The target is ArgJ, a bifunctional protein of bacterial arginine biosynthesis; the chain used here may be a single domain of it.

Target sequence: MKDGEGATKLITIEVKDADDEKEAEKAAFTVANSKLVKTAIYGNDSNWGRIMAALGYSGIKFNEENVSIHLGNIKVVNKGTGTGKDAEANNYLKNNIEVSILINLNKGSASAKVLTCDLTEEYIRVNAEYRT

The binder is a nanobody (VHH) of 120 residues, and its starting sequence is: QVQLQESGGGLVQAGGSLRLSCAASGSNLIRILDGWYRQAPGKQRELLASITNRGSTNYADSVKDRFTISRDNAKNTVYLQINSLKPEDTAVYYCNSDFVDDDGDADEYWGQGTQVTVSS

In silico complex, binder last:
Amino acid sequence: MKDGEGATKLITIEVKDADDEKEAEKAAFTVANSKLVKTAIYGNDSNWGRIMAALGYSGIKFNEENVSIHLGNIKVVNKGTGTGKDAEANNYLKNNIEVSILINLNKGSASAKVLTCDLTEEYIRVNAEYRT
Amino acid sequence: QVQLQESGGGLVQAGGSLRLSCAASGSNLIRILDGWYRQAPGKQRELLASITNRGSTNYADSVKDRFTISRDNAKNTVYLQINSLKPEDTAVYYCNSDFVDDDGDADEYWGQGTQVTVSS
Repeated sequence: MKDGEGATKLITIEVKDADDEKEAEKAAFTVANSKLVKTAIYGNDSNWGRIMAALGYSGIKFNEENVSIHLGNIKVVNKGTGTGKDAEANNYLKNNIEVSILINLNKGSASAKVLTCDLTEEYIRVNAEYRT
Repeated sequence: QVQLQESGGGLVQAGGSLRLSCAASGSNLIRILDGWYRQAPGKQRELLASITNRGSTNYADSVKDRFTISRDNAKNTVYLQINSLKPEDTAVYYCNSDFVDDDGDADEYWGQGTQVTVSS
């Protein structure tokens, strides 16, 4: 089952192609801090709609029609639309303790990466990285 | 507080259609994501469709050609049109909505469920 101290998944959230690093960080932190996204991931539920909703709630300026989202190597959102690969993504979540969420905003060239785990809203901050 | 009321379920012949509705009541919260789930006896609840407040939709592969999710913001209601129904679609259908309050806190709410029974 789980270890004795709560959730057993490590979640890496990377936001790419943002206008600047602060925007990428804001988006990444909002997704990482979303209890509803964590609930979906912990429950092995791809529910990328929650990821998209968190981006919309983050306050960053973006166009949903430009967004792509990967869970691991599985593209679940292409140009703001679901790809129909939720079953594959659910299996990815089920079979992996370490999971990755890659969000491409397609606005610029900045990126940020945040690590988080469990449902308690605690997380481990990784220094933001510029991608050139 | 926020309450979600499903309606539109019932008994229908195979090949038929139903339109499920999920009306929200309660004040001061902003509805940011809506989803329809179903659960058959002894099975896990599965996500069928979702829609963001900006209109992005997602569908499970098993239903994407037959089901359509939509919103009517004026009525604070989300719909699931379920067409070409098969006996295996028999389940309790639930709406689930994520709301954000004035303080920026988001939480999810569930309806009570509405039974859909498809007879051959």

The site on the target is mostly helical. It offers nonpolar surface at Leu36, Trp48, Met52, Ala53, Tyr57 and the loop residue Phe62, with charges at Lys35, Arg50, Glu64 and Asp86. In the starting design, the binder's CDR1 lies against target Gly49, Arg50 and Ala53, CDR2 reaches Trp48, Met52, Phe62, Glu64 and Asp86, and CDR3 meets Leu36, Arg50 and Tyr57.

Residues are numbered sequentially along each chain, with no antibody numbering scheme. All structures and effects on binding described here are computed, not measured in a laboratory.

## Trial 1

With R54G in CDR2 and D98E and E108R in CDR3, computed binding goes down sharply from the starting design. In that design, binder Arg54 rests against target Phe62 and Glu64, while Asp98 and Glu108 each touch target Leu36 and form a salt bridge with Arg50.

The variant cannot be placed reliably, so its contacts are unknown. Glycine removes a side chain, and arginine at 108 would put a positive charge beside target Arg50. Either could be costly, but the three changes cannot be separated.

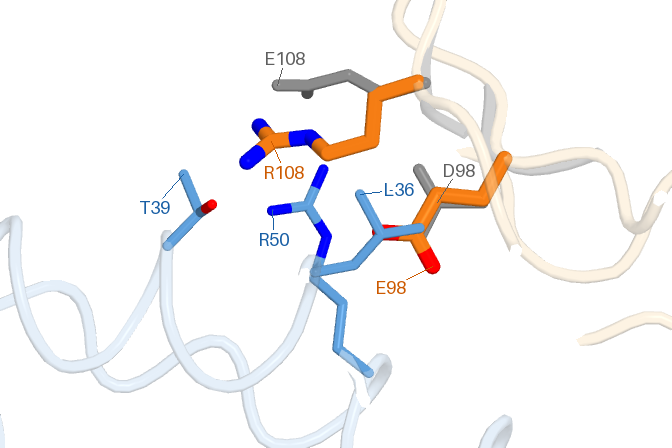
D98E and E108R near target Leu36, Thr39 and Arg50, with the variant laid onto the earlier design's pose; old side chains are gray, new ones orange and target residues blue. In every panel, a dashed line is a polar contact in that particular model; the text follows the consensus of the predictions, so the two can differ.

## Trial 2

I32F, D98N and A106V together make the modelled interaction much weaker, with no dependable binding position. Binder Ile32 in CDR1 normally touches target Ala53, and Ala106 in CDR3 touches Leu36. Both replacements need more room, while asparagine at 98 lacks the charge for the salt bridge to target Arg50. Crowding and lost attraction are both plausible causes.

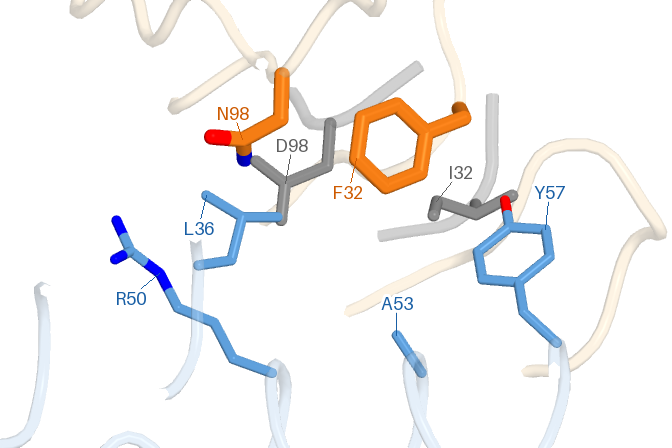
I32F and D98N, shown with target Leu36, Arg50, Ala53 and Tyr57.

## Trial 3

R54T, made alone, is predicted to be strongly deleterious. The arginine it replaces lies along target Phe62 and Glu64, and the variant has no trustworthy pose. Threonine is short and branches close to the backbone, so it probably cannot cover the same surface.

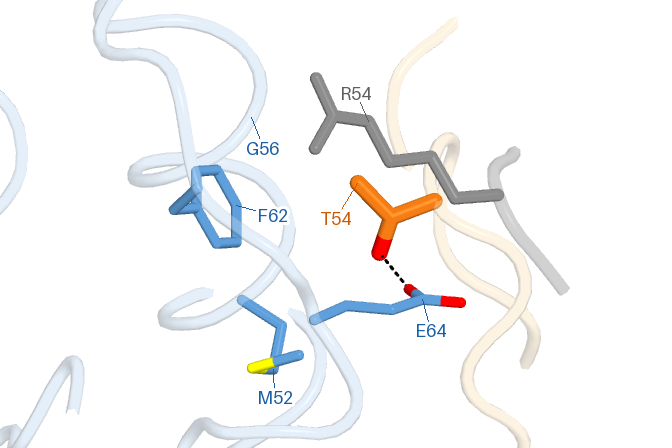
R54T beside target Met52, Gly56, Phe62 and Glu64.

## Trial 4

Combining S56D, V100I and A106F decreases predicted affinity by a wide margin, leaving the binder's placement uncertain. In the starting design, binder Ser56 in CDR2 hydrogen-bonds to target Glu64, so aspartate there would bring two negative charges together. The CDR3 changes add bulk where Val100 meets target Tyr57 and Ala106 meets Leu36. Repulsion is a reasonable suspect, though none of these changes is tested alone.

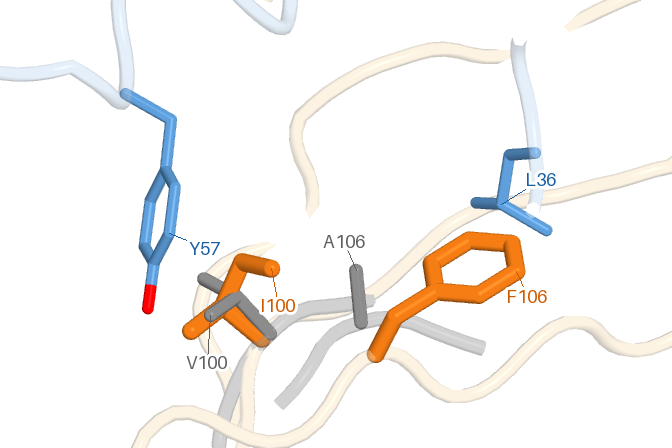
A106F and V100I near target Leu36 and Tyr57, with the variant laid onto the earlier design's pose.

## Trial 5

Under L33Y, R54F and N58H, the modelled interface deteriorates badly, and no reliable complex emerges. Binder Leu33 sits against target Gly49 and Arg50, where a tyrosine ring may not fit. Phenylalanine at 54 trades a charge for a ring next to target Phe62, and histidine at 58 replaces an asparagine that hydrogen-bonds to target Trp48 and Asp86. The result applies only to the combination.

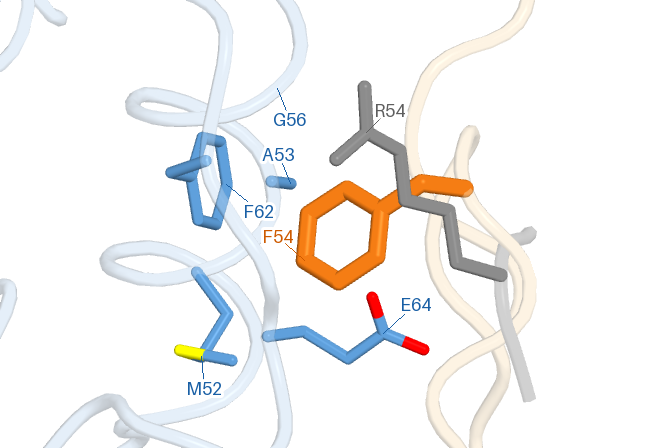
R54F among target Met52, Ala53, Gly56, Phe62 and Glu64.

## Trial 6

The single change L33F brings computed binding down steeply, with no well-defined pose. Binder Leu33 faces target Gly49, which has no side chain and lets the leucine approach the helix closely. A rigid ring may be too large for that space, which could also apply to the tyrosine in trial 5. The starting design remains the current lead.

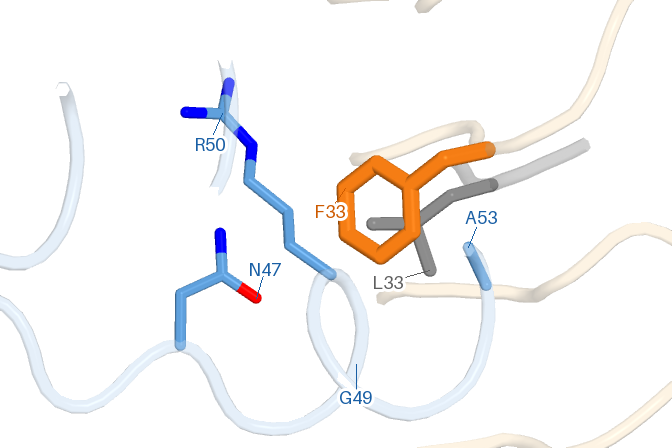
L33F with target Asn47, Gly49, Arg50 and Ala53.

## Trial 7

I32V, R54F and N58G together increase predicted affinity greatly, and the variant becomes the current lead. Binder Phe54 keeps the arginine's contacts with target Phe62 and Glu64 and adds Met52 and Gly56. Val32 still touches target Ala53 and now also meets Tyr57.

Gly58 gives up the hydrogen bonds to target Trp48 and Asp86 and only grazes Trp48 and Gly82. Nearby, binder Thr57 gains a backbone-to-backbone hydrogen bond with target Gly82, while Ser56 loses its bond to Glu64.

A flat ring across this largely nonpolar patch is an attractive explanation, but it is not isolated here. R54F was also present in trial 5, so its accompanying changes matter.

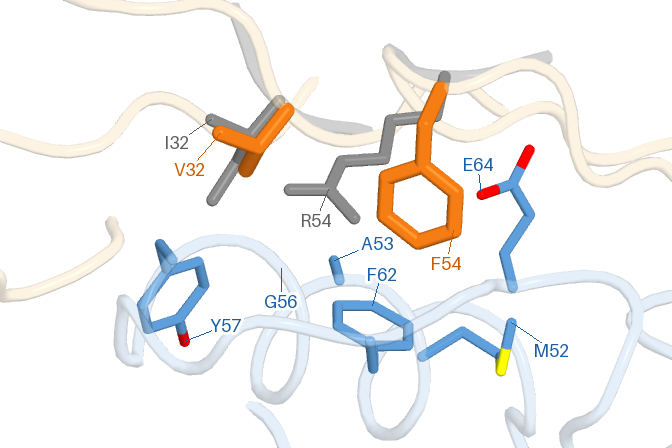
R54F and I32V, shown with target Met52, Ala53, Gly56, Tyr57, Phe62 and Glu64.

## Trial 8

D98G makes the modelled interaction far weaker than that of the current lead. Binder Asp98 had a salt bridge with target Arg50 and leaned on Leu36; glycine loses the bridge and hardly reaches the leucine.

Elsewhere, binder Tyr37 and Asn96 gain hydrogen bonds to target Asn47 and Arg50 respectively, and Thr52 settles against Ala53. However, binder Val32 leaves Ala53, and the backbone bond from Thr57 to target Gly82 disappears. In this setting, the gains apparently do not cover the losses.

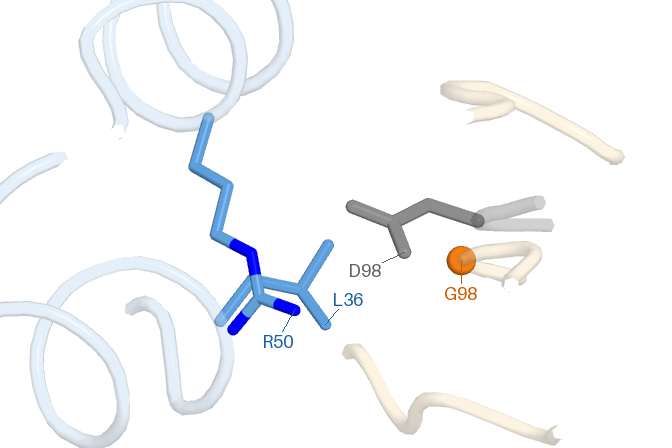
D98G next to target Leu36 and Arg50.

## Trial 9

The set T52A, G104Y and A106Q is predicted to be highly deleterious and yields no credible pose. In the current lead, binder Thr52 brushes target Gly49, Met52 and Ala53, Gly104 skims Tyr57, and Ala106 contacts Leu36 and Tyr57. The changes trim CDR2 and put two much larger side chains in CDR3, possibly crowding the area around target Tyr57. The contacts do not identify the cause.

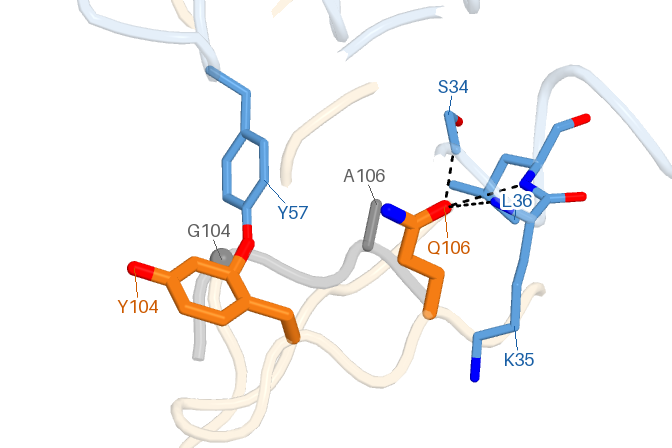
A106Q and G104Y near target Ser34, Lys35, Leu36 and Tyr57.

## Trial 10

With F54I alone, predicted affinity decreases sharply and the pose becomes unreliable. The binder's phenylalanine spans target Met52, Gly56, Phe62 and Glu64. Isoleucine is also hydrophobic, but is shorter and branches near the backbone, like the threonine in trial 3. Reach and shape therefore seem to matter here, beyond hydrophobicity.

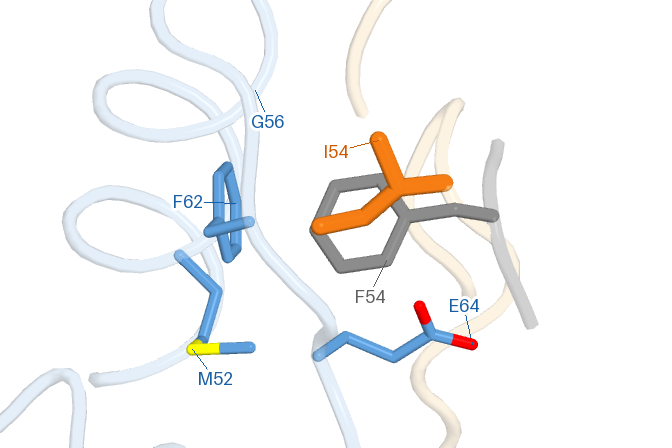
F54I facing target Met52, Gly56, Phe62 and Glu64.

## Trial 11

F54M, N96E and D107L send computed binding far down, and the model cannot settle on a complex. Methionine replaces the binder's ring at 54 with a flexible chain. In CDR3, glutamate adds a charge where Asn96 only just reaches target Arg50, and leucine removes the salt bridge between Asp107 and target Lys35. With the ring and the bridge both gone, methionine cannot be judged separately.

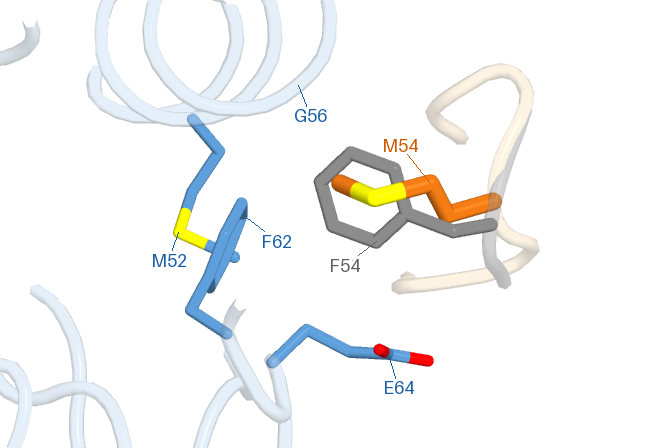
F54M with target Met52, Gly56, Phe62 and Glu64.

## Trial 12

The modelled interface deteriorates severely with D98R, G104V and E108D, again without a dependable pose. Binder Asp98 and Glu108 both pair with target Arg50 in the current lead. Reversing one charge and shortening the other side chain could undo both salt bridges, echoing the reversal in trial 1. Valine at 104, near target Tyr57, may contribute as well.

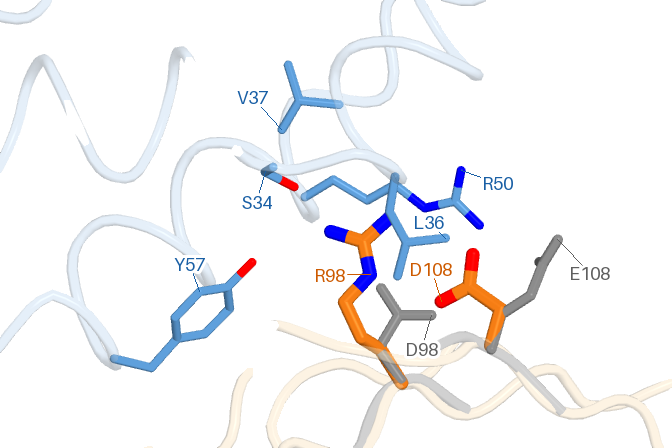
D98R and E108D near target Ser34, Leu36, Val37, Arg50 and Tyr57, with the variant laid onto the earlier design's pose.

## Trial 13

G104L is predicted to be beneficial and is carried into the current lead. Like the glycine before it, binder Leu104 makes only glancing contact with target Tyr57, and Ala106 actually loses its contact with that tyrosine. The contacts do not explain the gain. Leucine might limit the flexibility of CDR3, but that is conjecture.

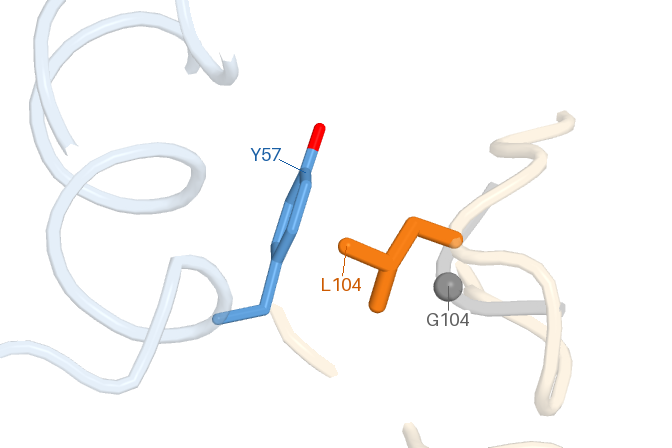
G104L beside target Tyr57.

## Trial 14

G58N, D98G and A106S make the modelled interaction stronger, and all three join the current lead. Binder Ser106 keeps the contact with target Leu36, and adds a hydrogen bond to the backbone of Lys35. The restored Asn58 lies against target Trp48. Gly98 again loses the salt bridge to Arg50 and scarcely touches Leu36.

Binder Leu33 gains contact with target Ala53, Thr52 with Met52, and framework Tyr37 hydrogen-bonds to Asn47. Binder Val32 leaves Ala53, while Ser56 and Thr57 lose hydrogen bonds to the target backbone at Gly80 and Gly82.

D98G alone was predicted to be very costly in trial 8. Ser106, Asn58 or the inherited Leu104 may compensate for it, so this result does not show that glycine itself helps.

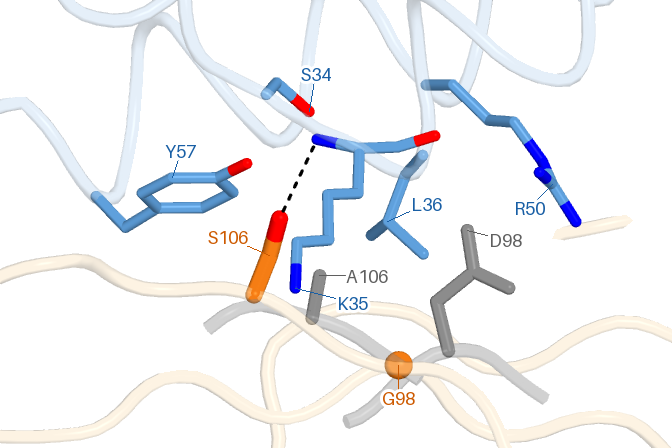
A106S and D98G, shown with target Ser34, Lys35, Leu36, Arg50 and Tyr57.

## Trial 15

S106E decreases predicted affinity and is not kept. Binder Ser106 touches target Leu36 and bonds to the Lys35 backbone. Glutamate does more on paper: it hydrogen-bonds to target Ser34, Tyr57 and the backbone of Lys35 and Leu36, and presses against Ser34, Leu36 and Tyr57. These contacts do not account for the decline. One possibility is that partly burying a charge without a salt bridge costs more than the new bonds return.

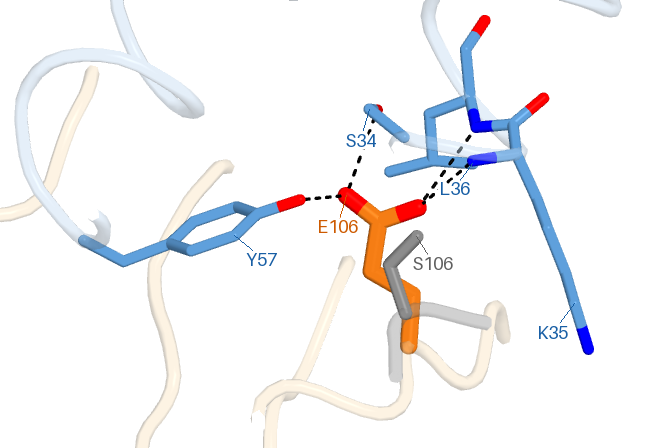
S106E among target Ser34, Lys35, Leu36 and Tyr57.

## The resulting design and what the target favors

The best design overall comes from trial 14 and carries I32V, R54F, D98G, G104L and A106S, with position 58 back to asparagine. Its computed binding is far stronger than that of the starting design, and its interface is modelled with confidence.

Final sequence: QVQLQESGGGLVQAGGSLRLSCAASGSNLIRVLDGWYRQAPGKQRELLASITNFGSTNYADSVKDRFTISRDNAKNTVYLQINSLKPEDTAVYYCNSGFVDDDLDSDEYWGQGTQVTVSS

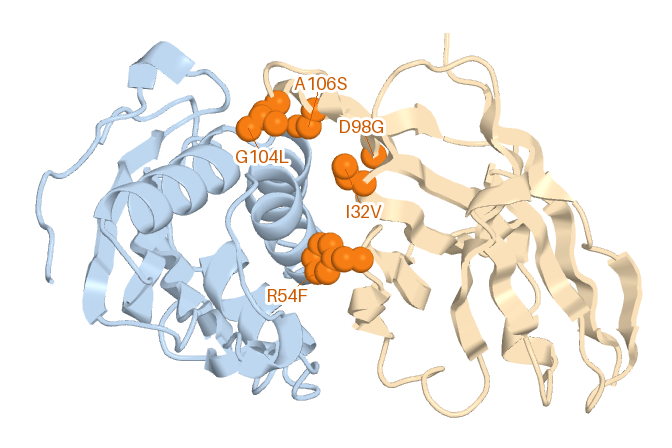
The whole final complex, with the target pale blue, the binder pale orange and side chains that differ from the start as orange spheres.

The predictions favor phenylalanine at binder position 54, covering target Met52, Gly56, Phe62 and Glu64, with Thr52 against Met52 and Ala53 and Asn58 against Trp48. Moderate aliphatic side chains suit the neighboring surface: binder Leu33 over target Gly49, Arg50 and Ala53, and Val32 and Val100 against Tyr57. Leucine is preferred to glycine at 104, for unclear reasons.

Target Arg50 has an acidic partner in every confidently modelled design. Here that partner is binder Glu108, supported by Tyr37, which hydrogen-bonds to both Arg50 and Asn47. At 106, the predictions favor a small residue, such as serine, that fits against target Leu36 and can bond to the Lys35 backbone.

The clearest changes to avoid are short branched side chains at binder position 54, phenylalanine at 33, glutamate at 106, and removing Asp98 without compensation. Positive charges facing target Arg50 and a negative charge facing Glu64 also look unfavorable in the predictions, though they appear only alongside other changes.